User: What chemical problem does a binder face on this bacterial target, the flagellar motor switch protein FliN-like C-terminal domain-containing protein?

Model: The site mixes greasy side chains with charges of both signs, so a binder has to cover nonpolar surface without stranding charged groups away from water. All structures and binding outcomes here are predictions from modeled complexes, not measurements.

User: Here is the target: MDPLVILKRSRPGDRLEVINSNGDKDDIVVAELDLEKQQIIPEQGNAIAFGDVGEVVNHSEKQRRAG

And the starting minibinder: DDDDEDIDEEIEALIDLIEDLAKVIAKKVAKEVKKAKKKGQKVSKQAIEKIISGYTTFFINQFEKFGKRVGNPEIAEALKSLLENNIDEAIKKL

Folding the sequences together gives this model.
């Protein structure tokens, strides 16, 4: 699934696994998607620029669909 | 284990994102125009295009990657054109 589609479907409280372009993984809980700044705003930690996202998995959405 | 590879559903999500992006970008352009006018500065068409380009470059590149992944570069051009048209329409209404 396209990373933008995953981000667009994300909701506050969703658990995302974000893999940056260097292959580093970051597990976050979404607080907000800031389209103006083009950032994923986590509940804790630093914002993640959309441009730094290589891959993204939404674990909360997968659970909702697997139900 | 991945999602259904329903390209039509992905395209619909991208269209919805484009509609949201166009509104955000138009408001940002309006803010920059207002700020420049308060400083007595002229706002050129080129300045507006630069603001738009700064916001759209990432998404246009992602649309190109999407087109390559699904084997249809025409979809990428359609999404790019849709974004550009939606921005233009949103700016005209300000």
């Amino acid at each position: 699934m396209d990373p933008l589609v995953i981000l667009k479907r994300s909701r506050p409280g969703d658990r995302l696994e974000v893999i940056n372009s260097n292959g580093d993984k970051d597990d976050i809980v979404v607080a907000e998607l800031d389209l103006e700044k083009q950032q994923i705003i986590p509940e804790q930690g630093n914002a993640i620029a959309f441009g730094d996202v290589g891959e993204v998995v939404n674990h909360s959405e997968k659970q909702r669909r697997a139900g | 284990d991945d999602d259904d590879e329903d390209i039509d559903e992905e395209i619909e999500a991208l269209i919805d994102l484009i509609e949201d992006l166009a509104k955000v970008i138009a408001k940002k352009v309006a803010k920059e125009v207002k700020k420049a006018k308060k400083k007595g500065q002229k706002v050129s068409k080129q300045a507006i295009e630069k603001i738009i380009s700064g916001y759209t470059t990432f998404f246009i590149n992602q649309f190109e990657k999407f087109g390559k992944r699904v084997g249809n570069p025409e979809i990428a051009e359609a999404l790019k054109s849709l974004l550009e048209n939606n921005i233009d329409e949103a700016i005209k209404k300000l």

How do they meet?

Model: The binder's first helix lies along the target's helical Leu4, Val5 and Lys8 and reaches its loop at Leu35 and Glu36. The second helix meets the target's Leu4, strand residue Gln38, and helical Phe50 and Gly51. All mutations are in the binder, and each mutant is compared with the current lead, initially this design.

User: What happens with lysine in place of both Glu10 and Leu14, and leucine in place of Gln62?

Model: This mutant is expected to hurt binding badly, and no reliable complex emerges. In the lead, first-helix Glu10 hydrogen-bonds to the backbone of the target's Asp2, while Leu14 covers its Leu4 and Val5. A charge on that greasy patch is plausibly costly, though the mutations cannot be separated.

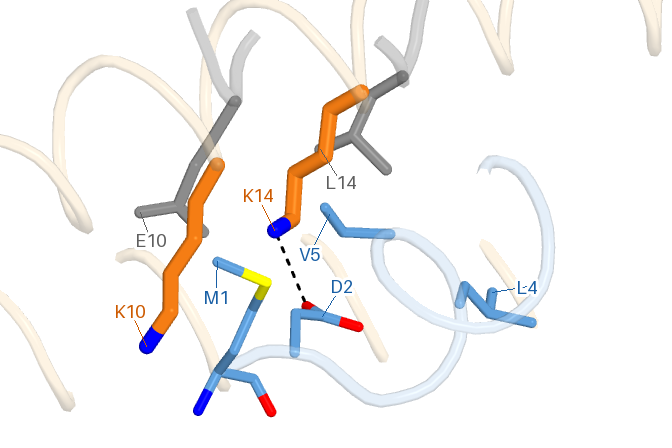
Lysine in place of Glu10 and Leu14, near target Met1, Asp2, Leu4 and Val5, with old side chains gray, new ones orange and target residues blue. Here and below, any dashes link polar atoms that lie close in one sampled model; a bond that most other predictions lack is treated as absent in the text.

User: And glutamate in place of Asp16, isoleucine in place of Gln62 and alanine in place of Phe66?

Model: The set is predicted to be deleterious. On the second helix, Ile62 keeps glutamine's contact with the target's Leu4 and adds its Asp2, but Ala66 loses the ring's contact with that aspartate. The binder's Leu14 also leaves Leu4, so thinner packing may be responsible.

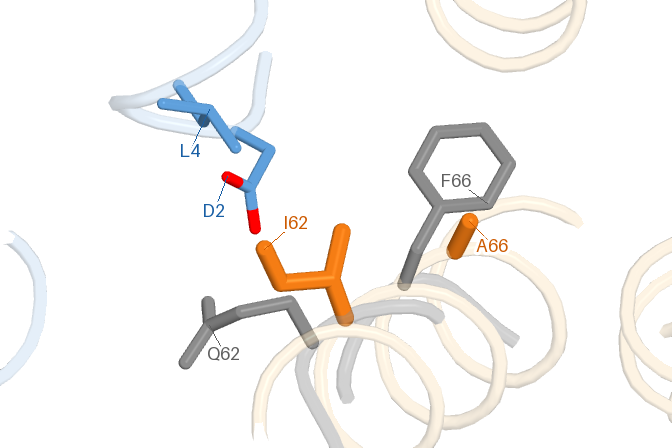
Isoleucine in place of Gln62 and alanine in place of Phe66, beside target Asp2 and Leu4.

User: What about asparagine in place of Leu17, with methionine in place of both Phe58 and Phe59?

Model: These should hurt greatly, and the binder's placement becomes uncertain. All three original side chains meet the target's Leu4, and both second-helix rings also meet its Phe50. A polar amide and two flexible chains probably make a poorer hydrophobic cover.

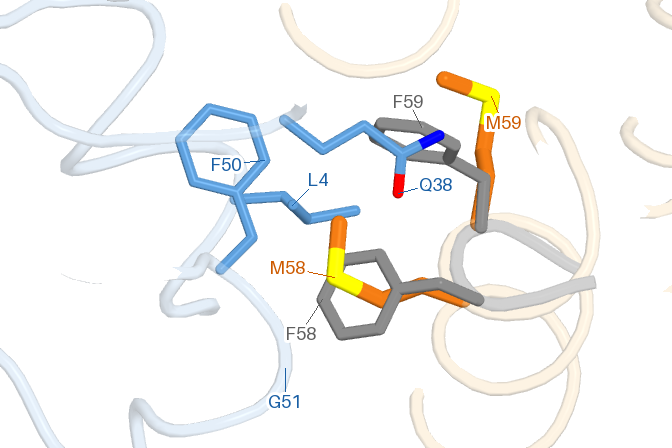
Methionine in place of Phe58 and Phe59, overlaid on the earlier pose with target Leu4, Gln38, Phe50 and Gly51.

User: Suppose asparagine goes in place of both Lys28 and Tyr55, and valine in place of Phe59.

Model: That is expected to hurt. Asn28 loses lysine's salt bridge to the target's Glu36, while Asn55 keeps the backbone hydrogen bond to its Gln38. Val59 still touches the target's Leu4 but seems too short for Gln38 and Phe50.

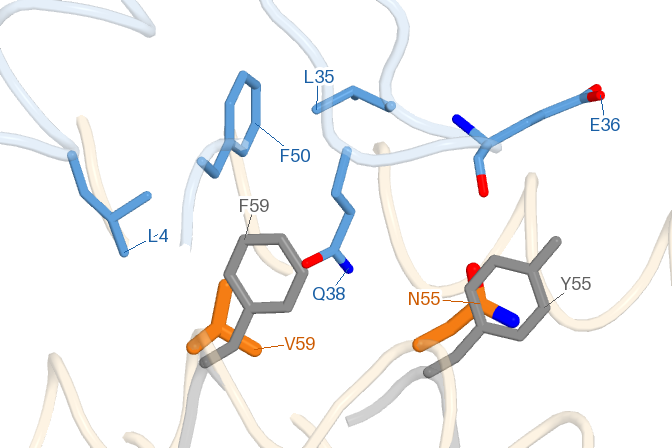
Asparagine in place of Tyr55 and valine in place of Phe59, near target Leu4, Gln38 and Phe50.

User: How about asparagine in place of Asp2, histidine in place of Glu10 and isoleucine in place of Leu21?

Model: The prediction is deleterious. His10 still rests on the target's Met1 and Val5 but lacks glutamate's hydrogen bond to the Asp2 backbone. The binder's Tyr55 and Phe59 gain contacts with the target's Leu35, perhaps too little to offset that bond and a lost salt bridge from Lys28.

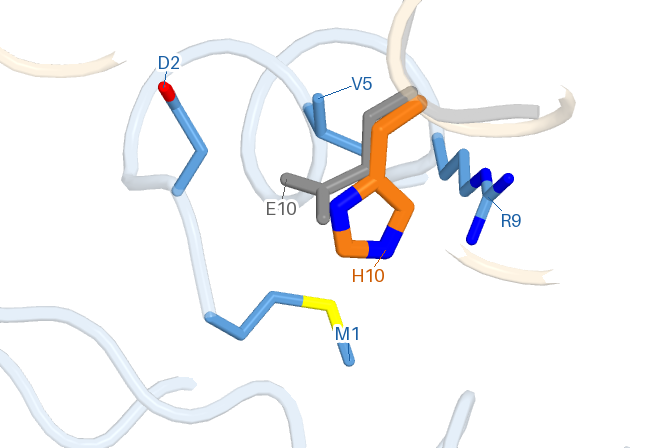
Histidine in place of Glu10, among target Met1, Asp2, Val5 and Arg9.

User: And glutamate in place of Asp1, glutamine in place of Glu9 and glycine in place of Leu14?

Model: A large deleterious effect is predicted, with no dependable binding mode. The first two mutations are chemically mild. Glycine, however, removes the side chain covering the target's Leu4 and Val5 and tends to destabilize helices, making it the likeliest cause.

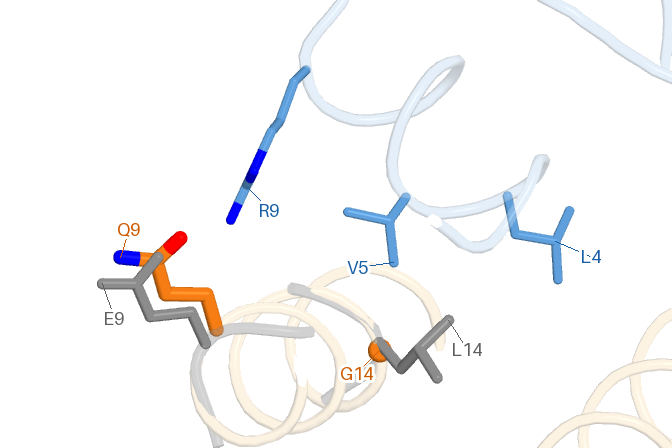
Glutamine in place of Glu9 and glycine in place of Leu14, overlaid on the earlier pose with target Leu4, Val5 and Arg9.

User: What of isoleucine in place of Leu21, lysine in place of Arg69 and arginine in place of Asn86?

Model: This mutant is predicted to be beneficial and becomes the current lead. Direct contacts explain little: positions 21 and 69 only graze the target before and after, and third-helix 86 makes no lasting contact. The binder's Tyr55 gains a hydrogen bond to the backbone of the target's Leu35, and Phe59 now packs against that leucine. Both gains accompanied Ile21 earlier, suggesting it adjusts how the helices sit.

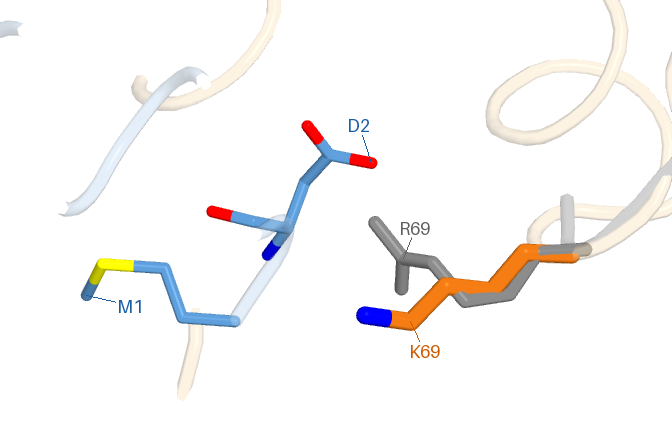
Lysine in place of Arg69, near target Met1 and Asp2.

User: From there, what about asparagine in place of both Glu5 and Phe59, and leucine in place of Ile21?

Model: Expect these to hurt considerably. Asn59 hydrogen-bonds to the target's Gln38 but gives up the ring's packing against Leu4 and Leu35, probably a poor exchange. Asn5, in the binder's opening loop, loses a salt bridge to the target's Arg65, and the new bond from Tyr55 disappears.

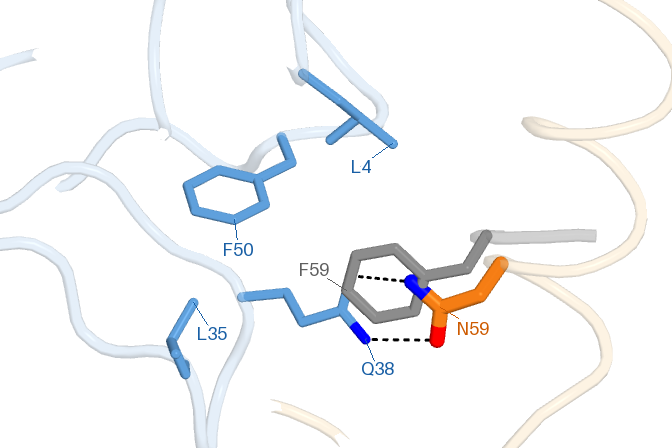
Asparagine in place of Phe59, with target Leu4, Leu35, Gln38 and Phe50.

User: And asparagine in place of Asp2, leucine in place of Phe63 and histidine in place of Phe66?

Model: They are predicted to be strongly deleterious. In the lead, the binder's Asp2 touches the target's Met1, and the two second-helix rings touch its Leu4 and Asp2. No replacement holds those contacts, and the binder's Glu10 loses its hydrogen bond, so this end of the interface appears to loosen.

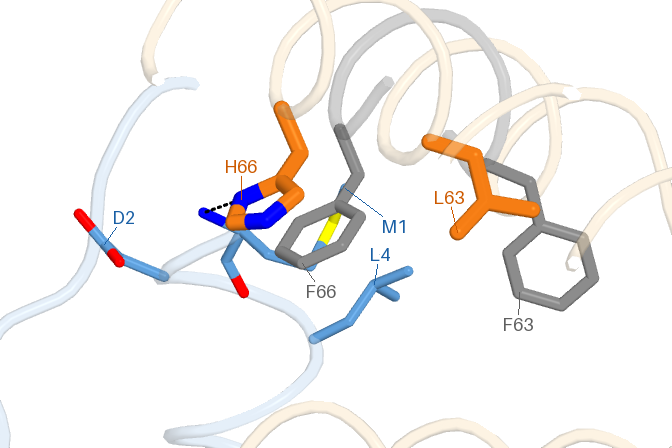
Histidine in place of Phe66 and leucine in place of Phe63, near target Met1, Asp2 and Leu4.

User: What follows from phenylalanine in place of Asp2, histidine in place of Lys28 and asparagine in place of Phe59?

Model: The combination is expected to hurt severely, leaving no trustworthy pose. Lys28 only brushes the target's Glu36 in the lead, so suspicion falls more on again putting a small polar group against the target's Leu4 and Leu35.

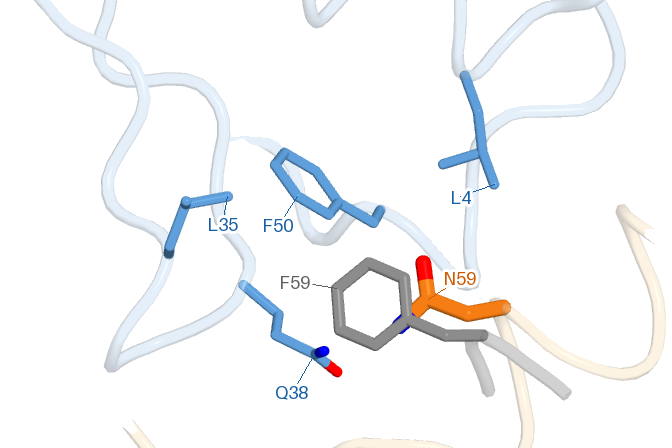
Asparagine in place of Phe59, shown with target Leu4, Leu35, Gln38 and Phe50.

User: How about glutamine in place of Glu9, asparagine in place of Asp20 and tyrosine in place of Phe58?

Model: The predicted effect is sharply deleterious, and the docking is unresolved. First-helix Asp20 forms a salt bridge with the target's Lys8, which neutral asparagine cannot. Tyrosine adds a hydroxyl to a ring lying against the target's Phe50 and Gly51, where room may be scarce. Either could matter.

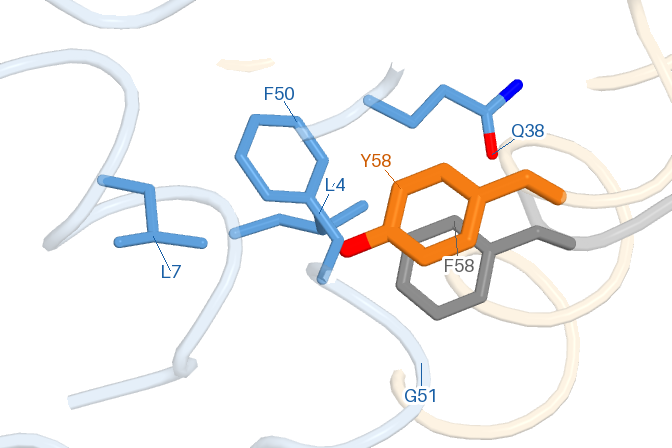
Tyrosine in place of Phe58, overlaid on the earlier pose with target Leu4, Leu7, Gln38, Phe50 and Gly51.

User: And tyrosine in place of Val24, with leucine in place of both Phe59 and Lys69?

Model: This should hurt a great deal, with no convincing arrangement of the chains. First-helix Val24 sits against the target's Leu35 and Glu36, where tyrosine may be too bulky. Leu59 stays greasy but lacks the ring's broad face.

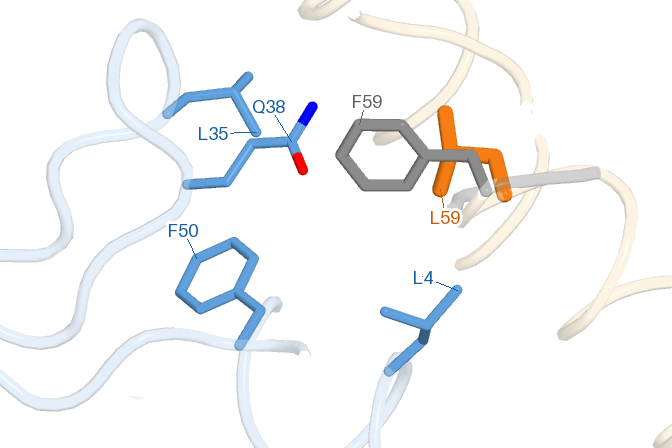
Leucine in place of Phe59, overlaid on the earlier pose with target Leu4, Leu35, Gln38 and Phe50.

User: What about arginine in place of Glu5, lysine in place of Glu10 and proline in place of Lys27?

Model: Together they are predicted to be highly deleterious. Lys10 finds a salt bridge with the target's Asp2 but loses the backbone bond and the Met1 contact. Positions 5 and 27 lose salt bridges to the target's Arg65 and Glu36, and proline probably distorts the first helix.

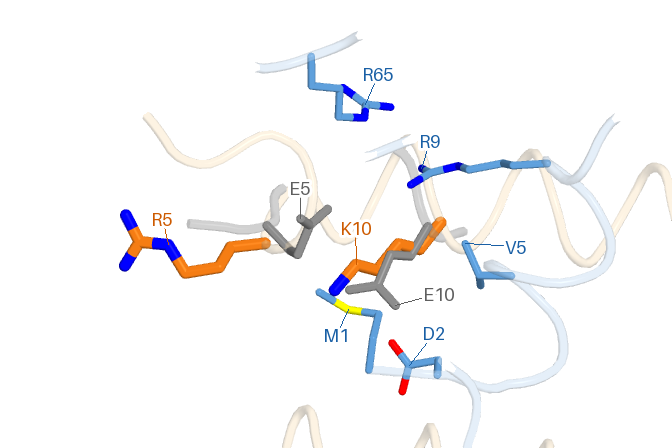
Lysine in place of Glu10 and arginine in place of Glu5, near target Met1, Asp2, Val5, Arg9 and Arg65.

User: Suppose valine goes in place of both Ala13 and Lys28, and histidine in place of Tyr55.

Model: That is expected to help, and this mutant takes over as the current lead. On the first helix, Val13 extends alanine's contact with the target's Val5 to Lys8 and Arg9, and Val28 settles against Glu36. His55 keeps the backbone bond to the target's Gln38 but loses tyrosine's bond to Leu35. The valines may gain by covering the carbon stems of charged side chains, though neither is tested alone.

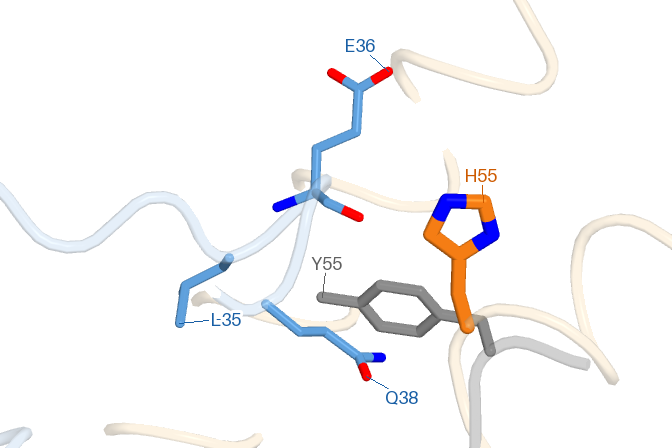
Histidine in place of Tyr55, beside target Leu35, Glu36 and Gln38.

User: And isoleucine in place of Lys31, leucine in place of Phe58 and histidine in place of Phe63?

Model: The mutant is predicted to hurt markedly and has no well-defined pose. Lys31 and Phe63 make only glancing contacts in the lead, whereas Phe58 lies across the target's Gln38, Phe50 and Gly51. Losing that flat ring is a plausible cause, though the binder's own fold could also suffer.

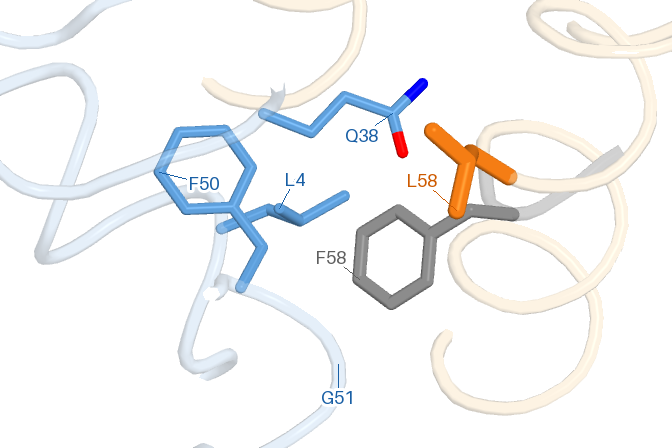
Leucine in place of Phe58, overlaid on the earlier pose with target Leu4, Gln38, Phe50 and Gly51.

User: What of tyrosine in place of Glu10, methionine in place of Val13 and serine in place of Phe59?

Model: These are predicted to be very deleterious, and the complex cannot be modeled with confidence. The two larger side chains may crowd the target's Val5, while serine is probably too small and polar to cover its Leu4 and Phe50.

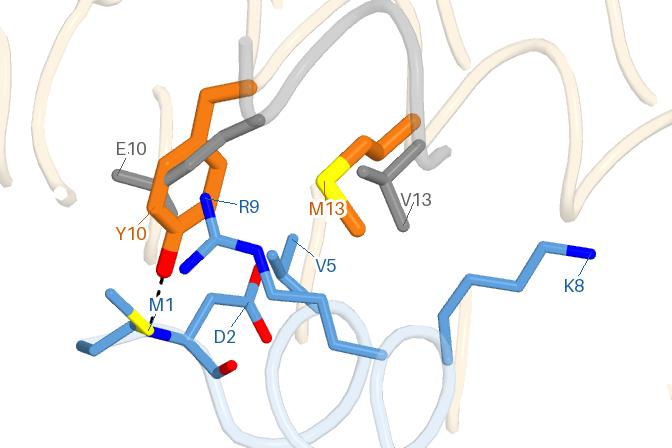
Methionine in place of Val13 and tyrosine in place of Glu10, near target Met1, Asp2, Val5, Lys8 and Arg9.

User: How about proline in place of Asp2, threonine in place of Val24 and arginine in place of Lys31?

Model: The set is expected to help and is carried forward. Loop position 2 has no stable target contact before or after. Thr24, shaped much like valine, keeps its packing against the target's Leu35 and Glu36. First-helix Arg31 forms a salt bridge with that glutamate, which lysine only skims, and this may account for the gain.

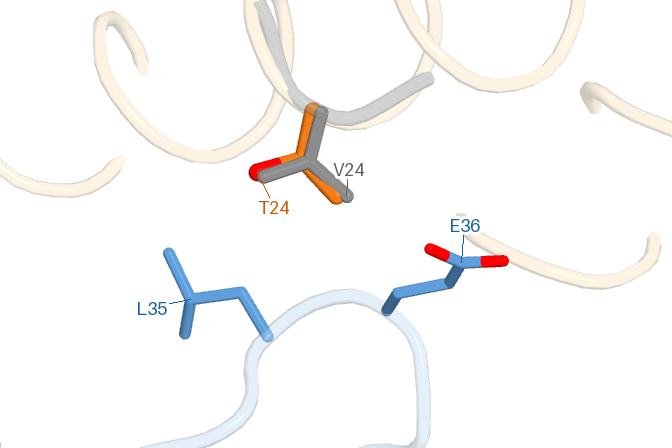
Threonine in place of Val24, against target Leu35 and Glu36.

User: Which design comes out best, and what does this target want?

Model: That last mutant is best, predicted to bind far better than the start through a confidently modeled interface: DPDDEDIDEEIEVLIDLIEDIAKTIAKVVAREVKKAKKKGQKVSKQAIEKIISGHTTFFINQFEKFGKKVGNPEIAEALKSLLENRIDEAIKKL

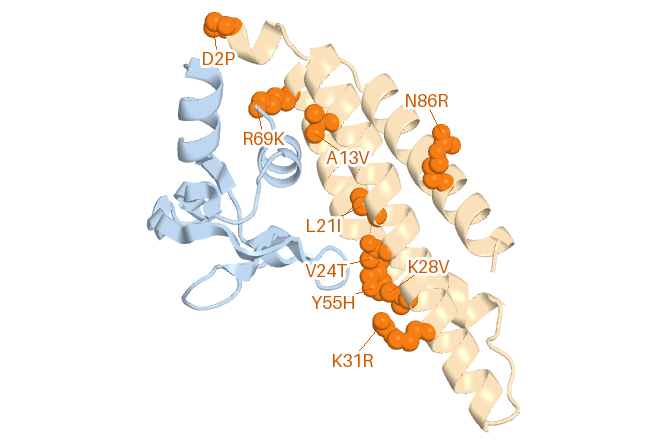
The final complex, with the target pale blue, the binder pale orange and side chains that differ from the start as orange spheres.

The predictions favor a hydrophobic center, with binder Leu14 and Leu17 over the target's Leu4, and phenylalanines at 58 and 59 against its Gln38 and Phe50. Compact branched side chains suit binder positions 13, 24 and 28, with isoleucine at 21 and Phe66 beside the target's Asp2.

At the rim, they favor binder Glu10 bonding to the target's Asp2 backbone, Asp20 pairing with its Lys8, Arg31 pairing with its Glu36, and a backbone bond from position 55 to its Gln38. Because mutations come in groups, individual effects remain inferences, but the predictions argue against charged, polar or tiny residues in the center, replacing either central ring, bulk at 24, and glycine or proline within the first helix.